Researcher: The target is isoprenylcysteine carboxyl methyltransferase: MKARAFTPLLVGALVTQRLLELRHARQNERLARQAGATEHGRGHYPAIVLLHAAWLAGLLLEGRQSSQPINKPALATALALQVLRYKVMNDLGVYWNTRILIWPGAKRVEKGTYRFIRHPNYWVVMAELYVVPQIVQAHKTSLVGGTLNLLLLHFIRIPAEEKALRNYDQQA

The starting binder is a nanobody: EVQLVESGGGLVQTGDSLRLSCAASGSNVSDYMMAWFRQAPGKQRELVARVARFYPPGYADFAKVRFTISRDTAKQTVYLQMSSLRPEDTAVYYCAVVTDDEMYWGQGTQVTVSS

Predicted complex (target, then binder):
Amino acid sequence: MKARAFTPLLVGALVTQRLLELRHARQNERLARQAGATEHGRGHYPAIVLLHAAWLAGLLLEGRQSSQPINKPALATALALQVLRYKVMNDLGVYWNTRILIWPGAKRVEKGTYRFIRHPNYWVVMAELYVVPQIVQAHKTSLVGGTLNLLLLHFIRIPAEEKALRNYDQQA
Amino acid sequence: EVQLVESGGGLVQTGDSLRLSCAASGSNVSDYMMAWFRQAPGKQRELVARVARFYPPGYADFAKVRFTISRDTAKQTVYLQMSSLRPEDTAVYYCAVVTDDEMYWGQGTQVTVSS
Repeated sequence: MKARAFTPLLVGALVTQRLLELRHARQNERLARQAGATEHGRGHYPAIVLLHAAWLAGLLLEGRQSSQPINKPALATALALQVLRYKVMNDLGVYWNTRILIWPGAKRVEKGTYRFIRHPNYWVVMAELYVVPQIVQAHKTSLVGGTLNLLLLHFIRIPAEEKALRNYDQQA
Repeated sequence: EVQLVESGGGLVQTGDSLRLSCAASGSNVSDYMMAWFRQAPGKQRELVARVARFYPPGYADFAKVRFTISRDTAKQTVYLQMSSLRPEDTAVYYCAVVTDDEMYWGQGTQVTVSS
């Protein structure tokens, strides 16, 4: 199958997935707030939304221009990432969200020996931003979208979340 | 337009099991997330568990081992199976439905766990 023929199916599936995940996240957020959770770092959230929307638009526009066949190894990698994505969502359970929410008594911790996977959802999403455009030969979307998300994650999102957790620990 | 009626609460002893039920009225309630909360006297309300349509059930940390949430979509009823109850589980248990716009709450059912 050629990349341009697959691109609308891929984008349609991703948009559907993102909308269902946003609905789920909003419902989790409502439950969290009723349990006393507070939101932190909200000022940069619109930038995250815009980046992912622009990435989807770039994926559609660039992928539709390619007459090359789909990249089957990239497709296989993306499917493995989807499995990992849903495992991370299941492991976080009621705590999974697209926003930074701090729950009462949330002294979590570093129970794991896996400090580098402290934010596993962020890293799965990062990998998806680089790999998924490769399915349809959308190399520019992969490089630009993935790199911008990496910068936003490293310089803004993770520091904001870690600051929120430190402030909560000091108040406890 | 969703109404919720909890039942199954009562006085039990430490180590007992208890099943709470929450009957929902309204169209398409099974399409929404449903949850159990609890509130002990003088404490903040806390989430116990939730069930969602396209995702596995989720639990608060204190509930992961001892409590199970399930849903019967034909009866529009959600259950909370509570096992190995402890005095710390004493609270009013509330059922909730999370729609796209707002949350609906039941009136609650008292669970008291004696030593």

Where do they meet?

Modeller: Mainly along the target's helix carrying Arg23, His24, Gln27, Arg30, Leu31 and Gln34, which faces the nanobody's three CDR loops and part of its framework. CDR2 and nearby framework residues also reach a second target stretch, from Tyr86 to Tyr95. Numbering is sequential along each chain, not by an antibody scheme. All structures and binding effects here are computed, not measured.

Researcher: Might the A35V, D101N mutant be expected to bind more poorly?

Modeller: Yes, far poorer binding is expected. In the starting design, Ala35 of CDR1 rests against the target's Leu31, while Asp101 of CDR3 grazes its Arg30. The mutant cannot be placed reliably. Valine may crowd Leu31, but either mutation could be responsible.

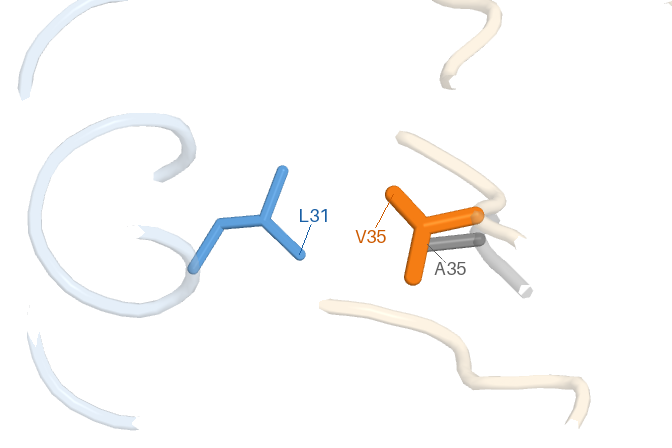
A35V beside the target's Leu31, with the old side chain gray, the new one orange and target residues blue. These views use one predicted model apiece and draw its polar contacts as dashes; the text follows the consensus of the predictions, so the two can differ.

Researcher: Where does P56Q with D100Q stand relative to the start?

Modeller: Far behind, by prediction. Pro56 of CDR2 lies against the target's Asn90, and Asp100 of CDR3 forms a salt bridge to its Arg23 and a backbone hydrogen bond to its Arg30. The glutamines remove a rigid ring and a negative charge, but no dependable pose shows which matters.

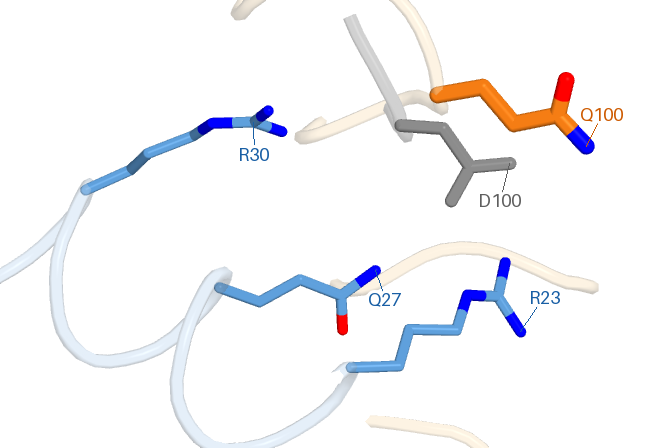
D100Q, overlaid on the earlier pose, with the target's Arg23, Gln27 and Arg30.

Researcher: Is G58W harmful or helpful?

Modeller: Helpful, the prediction says. Gly58 of CDR2 only brushes the target's Val94, whereas tryptophan spreads over Gly93, Val94 and Tyr95 of that loop. Covering this surface with a broad ring seems to outweigh losses elsewhere: binder Ala35 loosens from target Leu31, and binder Arg50 loses hydrogen bonds to target His24 and Gly93. This becomes the working design.

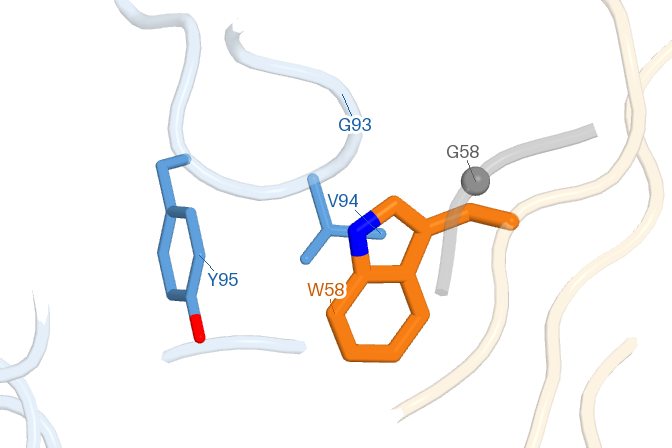
G58W with the target's Gly93, Val94 and Tyr95.

Researcher: Might Y55V with D100M weaken binding?

Modeller: Yes, weaker binding is expected. Tyr55 of CDR2 touches the target's His24 and Met89, but the shorter valine reaches only His24. Methionine at 100 keeps the backbone bond to target Arg30 and lies against Arg23 without pairing with its charge. Either loss could explain the decline.

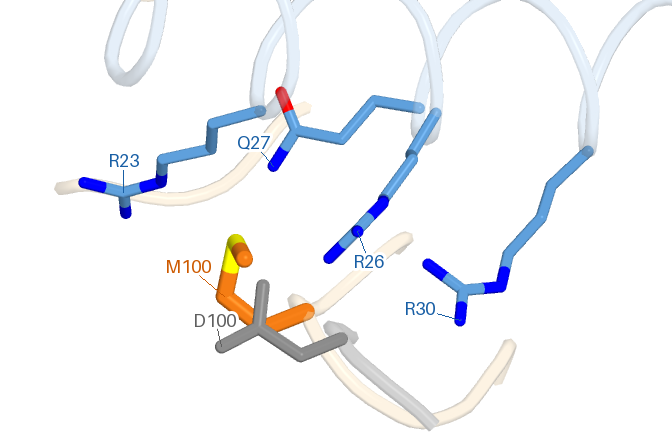
D100M with the target's Arg23, Arg26, Gln27 and Arg30.

Researcher: Where does the D101N, M103H mutant stand against the working design?

Modeller: Far behind in predicted binding. In the working design's CDR3, Asp101 makes a backbone hydrogen bond to the target's Arg30, and Met103 nestles against its Leu31 and Gln34. The mutant's placement is uncertain. A rigid, polar histidine may suit the leucine less than flexible methionine does, though the lost charge at 101 could also count.

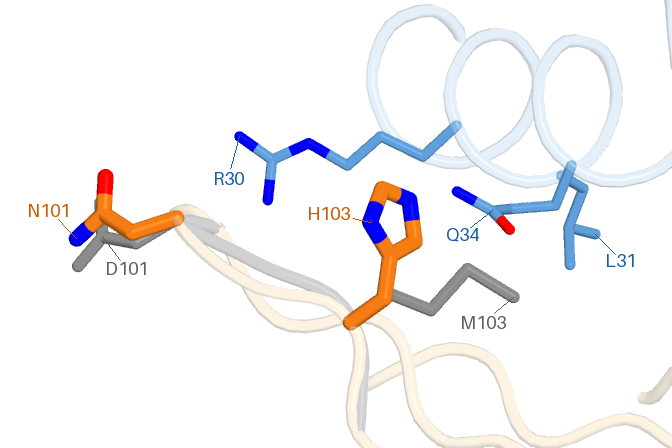
M103H and D101N, overlaid on the earlier pose, with the target's Arg30, Leu31 and Gln34.

Researcher: Is F54Y with V98W harmful or helpful?

Modeller: Very harmful, as modelled. Phe54 of CDR2 has no consistent target contact here, while Val98 of CDR3 sits against the target's Gln27 and Arg30. Tryptophan may be too bulky so near the helix, but without a trustworthy pose or a single mutant, that remains a guess.

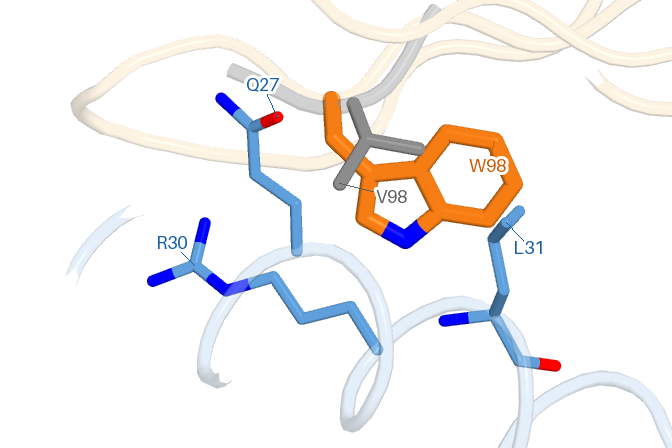
V98W, overlaid on the earlier pose, with the target's Gln27, Arg30 and Leu31.

Researcher: Should we expect poorer binding from P56Y with V98N?

Modeller: No, similar binding is predicted. Tyr56 keeps contact with the target's Asn90 and adds a backbone hydrogen bond, while Asn98 hydrogen-bonds to its Gln27. Binder residues 54 and 55 also engage target Tyr86. New polar bonds may only repay the cost of shedding water. The working design stays.

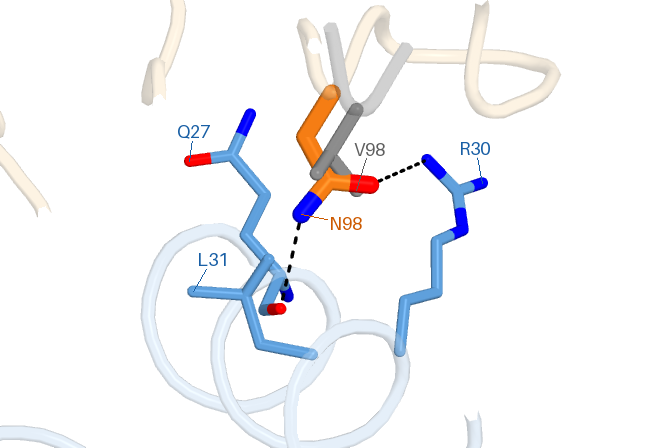
V98N with the target's Gln27, Arg30 and Leu31.

Researcher: Where does T99S stand?

Modeller: About level with the working design in the prediction. Thr99 of CDR3 makes a backbone hydrogen bond to the target's Arg30, whereas serine, a methyl group smaller, merely skims its Gln27 and Arg30. That particular bond appears dispensable, but the mutation is not kept.

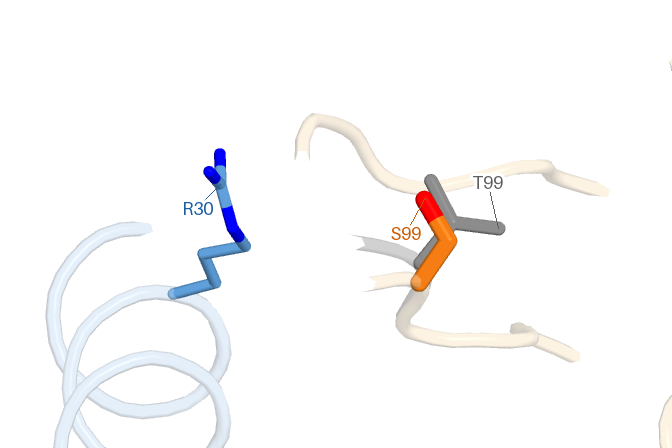
T99S with the target's Arg30.

Researcher: Does M33E with V98T harm or help?

Modeller: It is predicted to do considerable harm. Met33 of CDR1 leans on the target's Gln27; glutamate does too, and adds a hydrogen bond to its His24. Threonine at 98 keeps valine's contacts. The contacts therefore don't explain the drop, though partly burying a charge at 33 might.

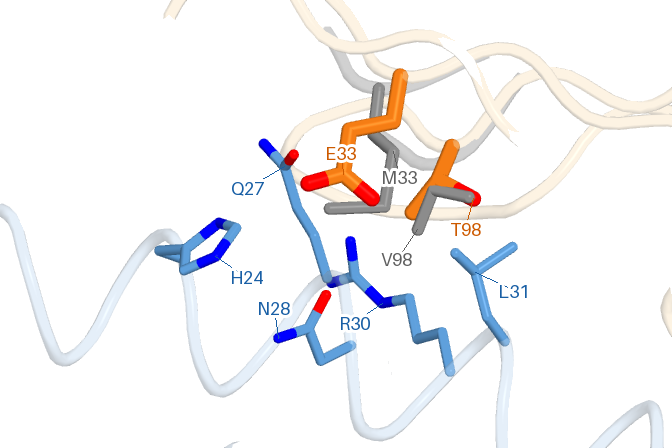
M33E and V98T with the target's His24, Gln27, Asn28, Arg30 and Leu31.

Researcher: Might the M103W mutant bind more poorly?

Modeller: Yes, much poorer binding is expected. Binder Met103 fits against the target's Leu31 and Gln34, and with tryptophan no reliable arrangement emerges. This mutation stands alone, so hydrophobicity seems insufficient here: the position probably needs a slim chain that can bend.

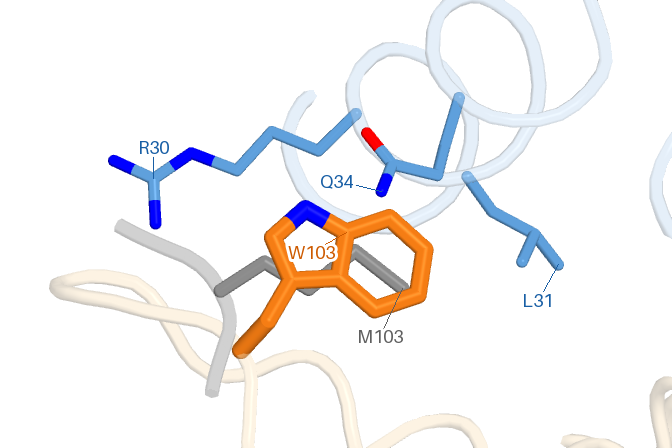
M103W with the target's Arg30, Leu31 and Gln34.

Researcher: How does D100R with E102W compare with the working design?

Modeller: It falls far behind in computed binding. Binder Asp100 pairs with the target's Arg23, and Glu102 lightly touches its Arg30. The mutant has no settled pose. Removing two acids from CDR3 and adding a positive charge plausibly clashes with this arginine-rich helix, and tryptophan's bulk may contribute.

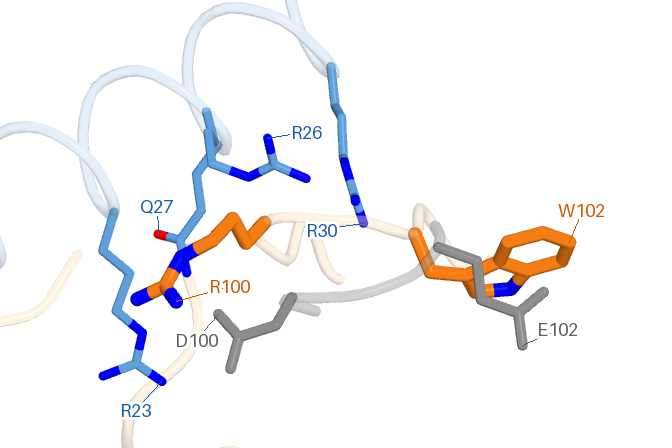
D100R and E102W, overlaid on the earlier pose, with the target's Arg23, Arg26, Gln27 and Arg30.

Researcher: Is A35L with V98P harmful or helpful?

Modeller: Strongly harmful, by prediction. Binder Ala35 just reaches the target's Leu31, and Val98 meets its Gln27 and Arg30; the new contacts cannot be trusted. Leucine, like valine earlier, may be too large at 35, or proline may distort CDR3.

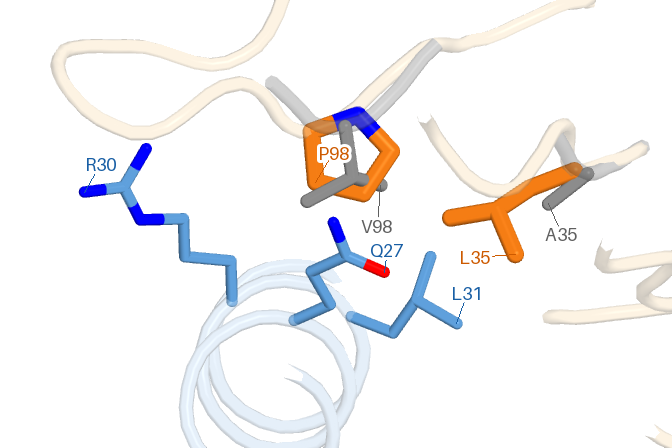
V98P and A35L, overlaid on the earlier pose, with the target's Gln27, Arg30 and Leu31.

Researcher: Might D101Q be expected to weaken binding?

Modeller: Yes, weaker binding is expected. Both aspartate and glutamine make the backbone hydrogen bond to the target's Arg30, so the contacts offer no explanation. The negative charge may attract the target's arginines even without a direct salt bridge.

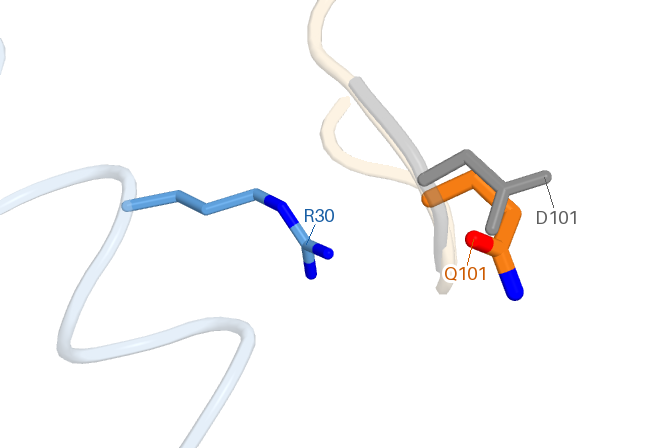
D101Q with the target's Arg30.

Researcher: Where does the Y55R, M103R mutant stand?

Modeller: Far behind the working design, as predicted. Binder Tyr55 covers the target's His24 and Met89, and Met103 its Leu31 and Gln34. The mutant finds no convincing position. Both mutations put positive charge into packing roles near an already positive helix, a likely mismatch, though their effects cannot be separated.

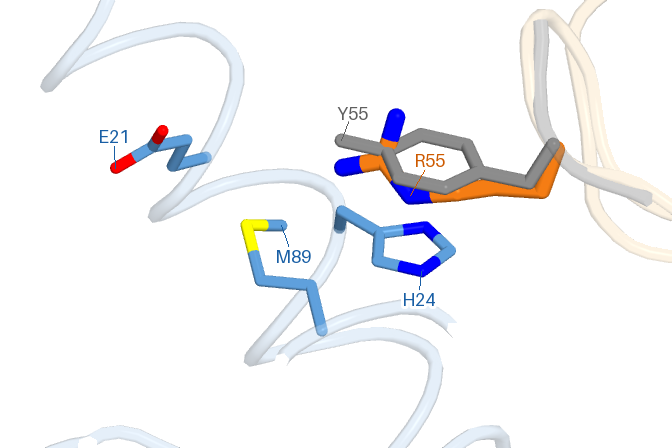
Y55R, overlaid on the earlier pose, with the target's Glu21, His24 and Met89.

Researcher: Is D31S with V98A harmful or helpful?

Modeller: Helpful, according to the prediction. Asp31 of CDR1 hardly reaches the target's Arg23, but serine hydrogen-bonds to it. Alanine at 98 keeps target Gln27 and Arg30 and adds Leu31, suggesting that a smaller side chain lets the helix settle closer. Binder Tyr32 gains contact with target Arg23, and Met33 with target His24, although framework Leu47 loses target Leu31. Neither mutation can be credited alone, and both enter the working design.

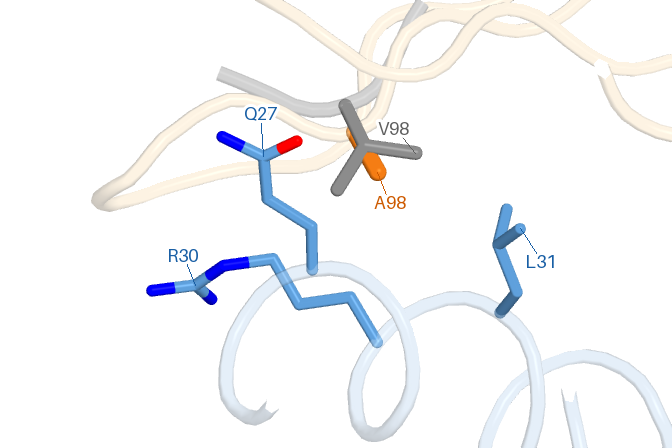
V98A with the target's Gln27, Arg30 and Leu31.

Researcher: Might the Y32E, P56G mutant bind more poorly?

Modeller: No, it is expected to bind better. Tyr32 of CDR1 simply lies against the target's Arg23, whereas glutamate forms a salt bridge with it and a hydrogen bond to target Gln27. Glycine at 56 trades proline's packing for a backbone hydrogen bond to target Asn90. Binder Asp100 gains a salt bridge to target Arg26, though Ser31 loses its bond and binder Arg53 comes near the like-charged Arg23. Charge pairing and a freer backbone may both contribute, and both mutations are carried forward.

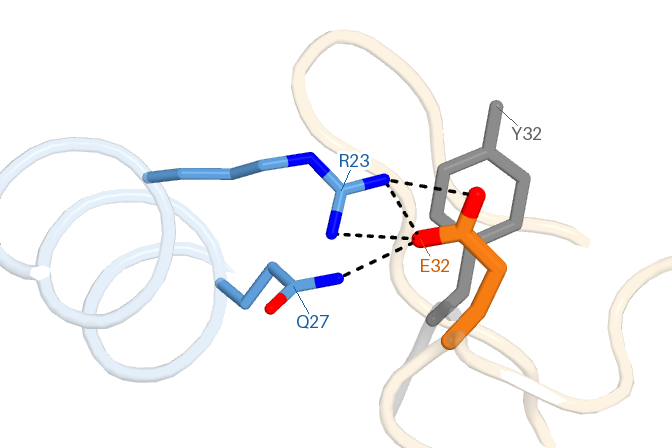
Y32E with the target's Arg23 and Gln27.

Researcher: Where does S31R with D100N stand relative to that design?

Modeller: Roughly level in predicted binding. Binder Ser31 now only grazes the target's Arg23, and arginine there finds no lasting partner. Asparagine at 100 loses the salt bridge to target Arg26 but retains the Arg23 contact and the backbone bond to Arg30. Binder Arg53 also leaves the vicinity of target Arg23, which may offset the loss. Neither mutation is kept.

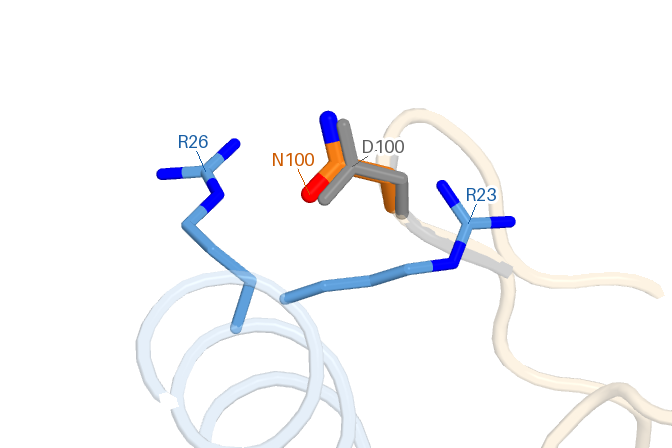
D100N with the target's Arg23 and Arg26.

Researcher: Is R50L harmful or helpful?

Modeller: Very harmful, in the prediction. Arg50 of CDR2 hydrogen-bonds to the target's Asn28 and runs alongside its Leu31 and Val94; leucine retains only Val94. Binder Ala35 also loses target Leu31, and Phe54 and Tyr55 lose target Tyr86. Arginine's long stem and polar tip seem to hold both parts of the site together.

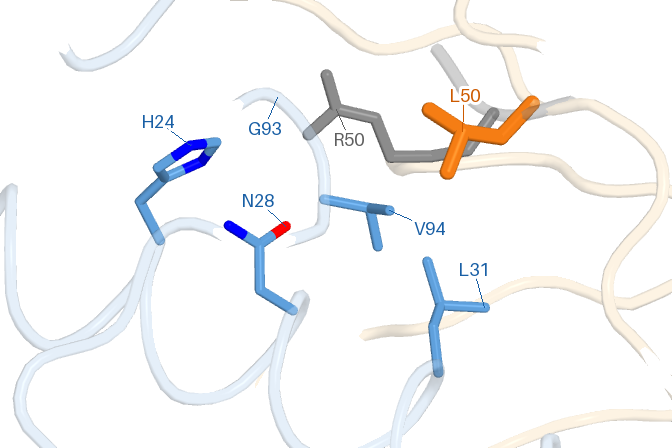
R50L with the target's His24, Asn28, Leu31, Gly93 and Val94.

Researcher: Which design is best overall?

Modeller: The one carrying D31S, Y32E, P56G, G58W and V98A. It is predicted to bind far better than the start, and its interface is modelled with confidence. Its sequence is: EVQLVESGGGLVQTGDSLRLSCAASGSNVSSEMMAWFRQAPGKQRELVARVARFYGPWYADFAKVRFTISRDTAKQTVYLQMSSLRPEDTAVYYCAVATDDEMYWGQGTQVTVSS

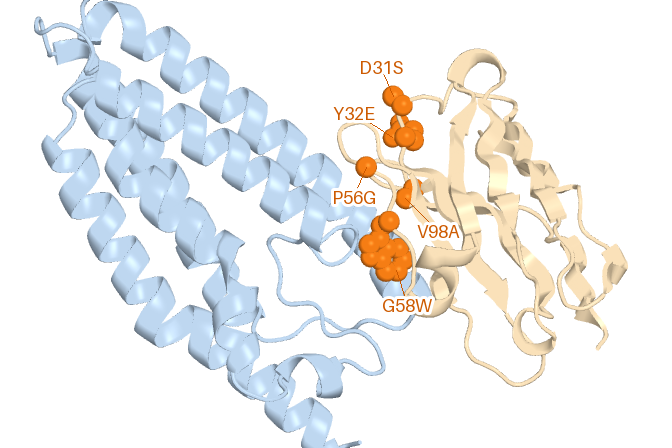
The final complex, with the target pale blue, the binder pale orange and side chains that differ from the start as orange spheres.

Researcher: What does this target want from a binder?

Modeller: The predictions favor close packing around the target's Leu31 and its Gly93 to Tyr95 loop, with acids facing its arginines. Single mutations give the clearest evidence: on the binder, a broad tryptophan at 58, a long, hydrogen-bonding arginine at 50, a flexible methionine at 103 and aspartate at 101. Paired mutations suggest, less firmly, serine at 31, glutamate at 32, glycine at 56 and a small alanine at 98, while retaining Met33, Ala35 and Tyr55. The CDR3 backbone from 99 to 101 holds target Arg30, and framework Phe37, Arg45, Leu47 and Trp105 complete the modelled interface, though none was varied.

The predictions disfavor tryptophan at 103, leucine at 50 and glutamine at 101. The pairs also caution against enlarging 35, placing tryptophan or proline at 98, charging 33, or putting arginine at 55, 100 or 103. Extra hydrogen bonds alone do not ensure better predicted binding; size and charge apparently have to suit the position too.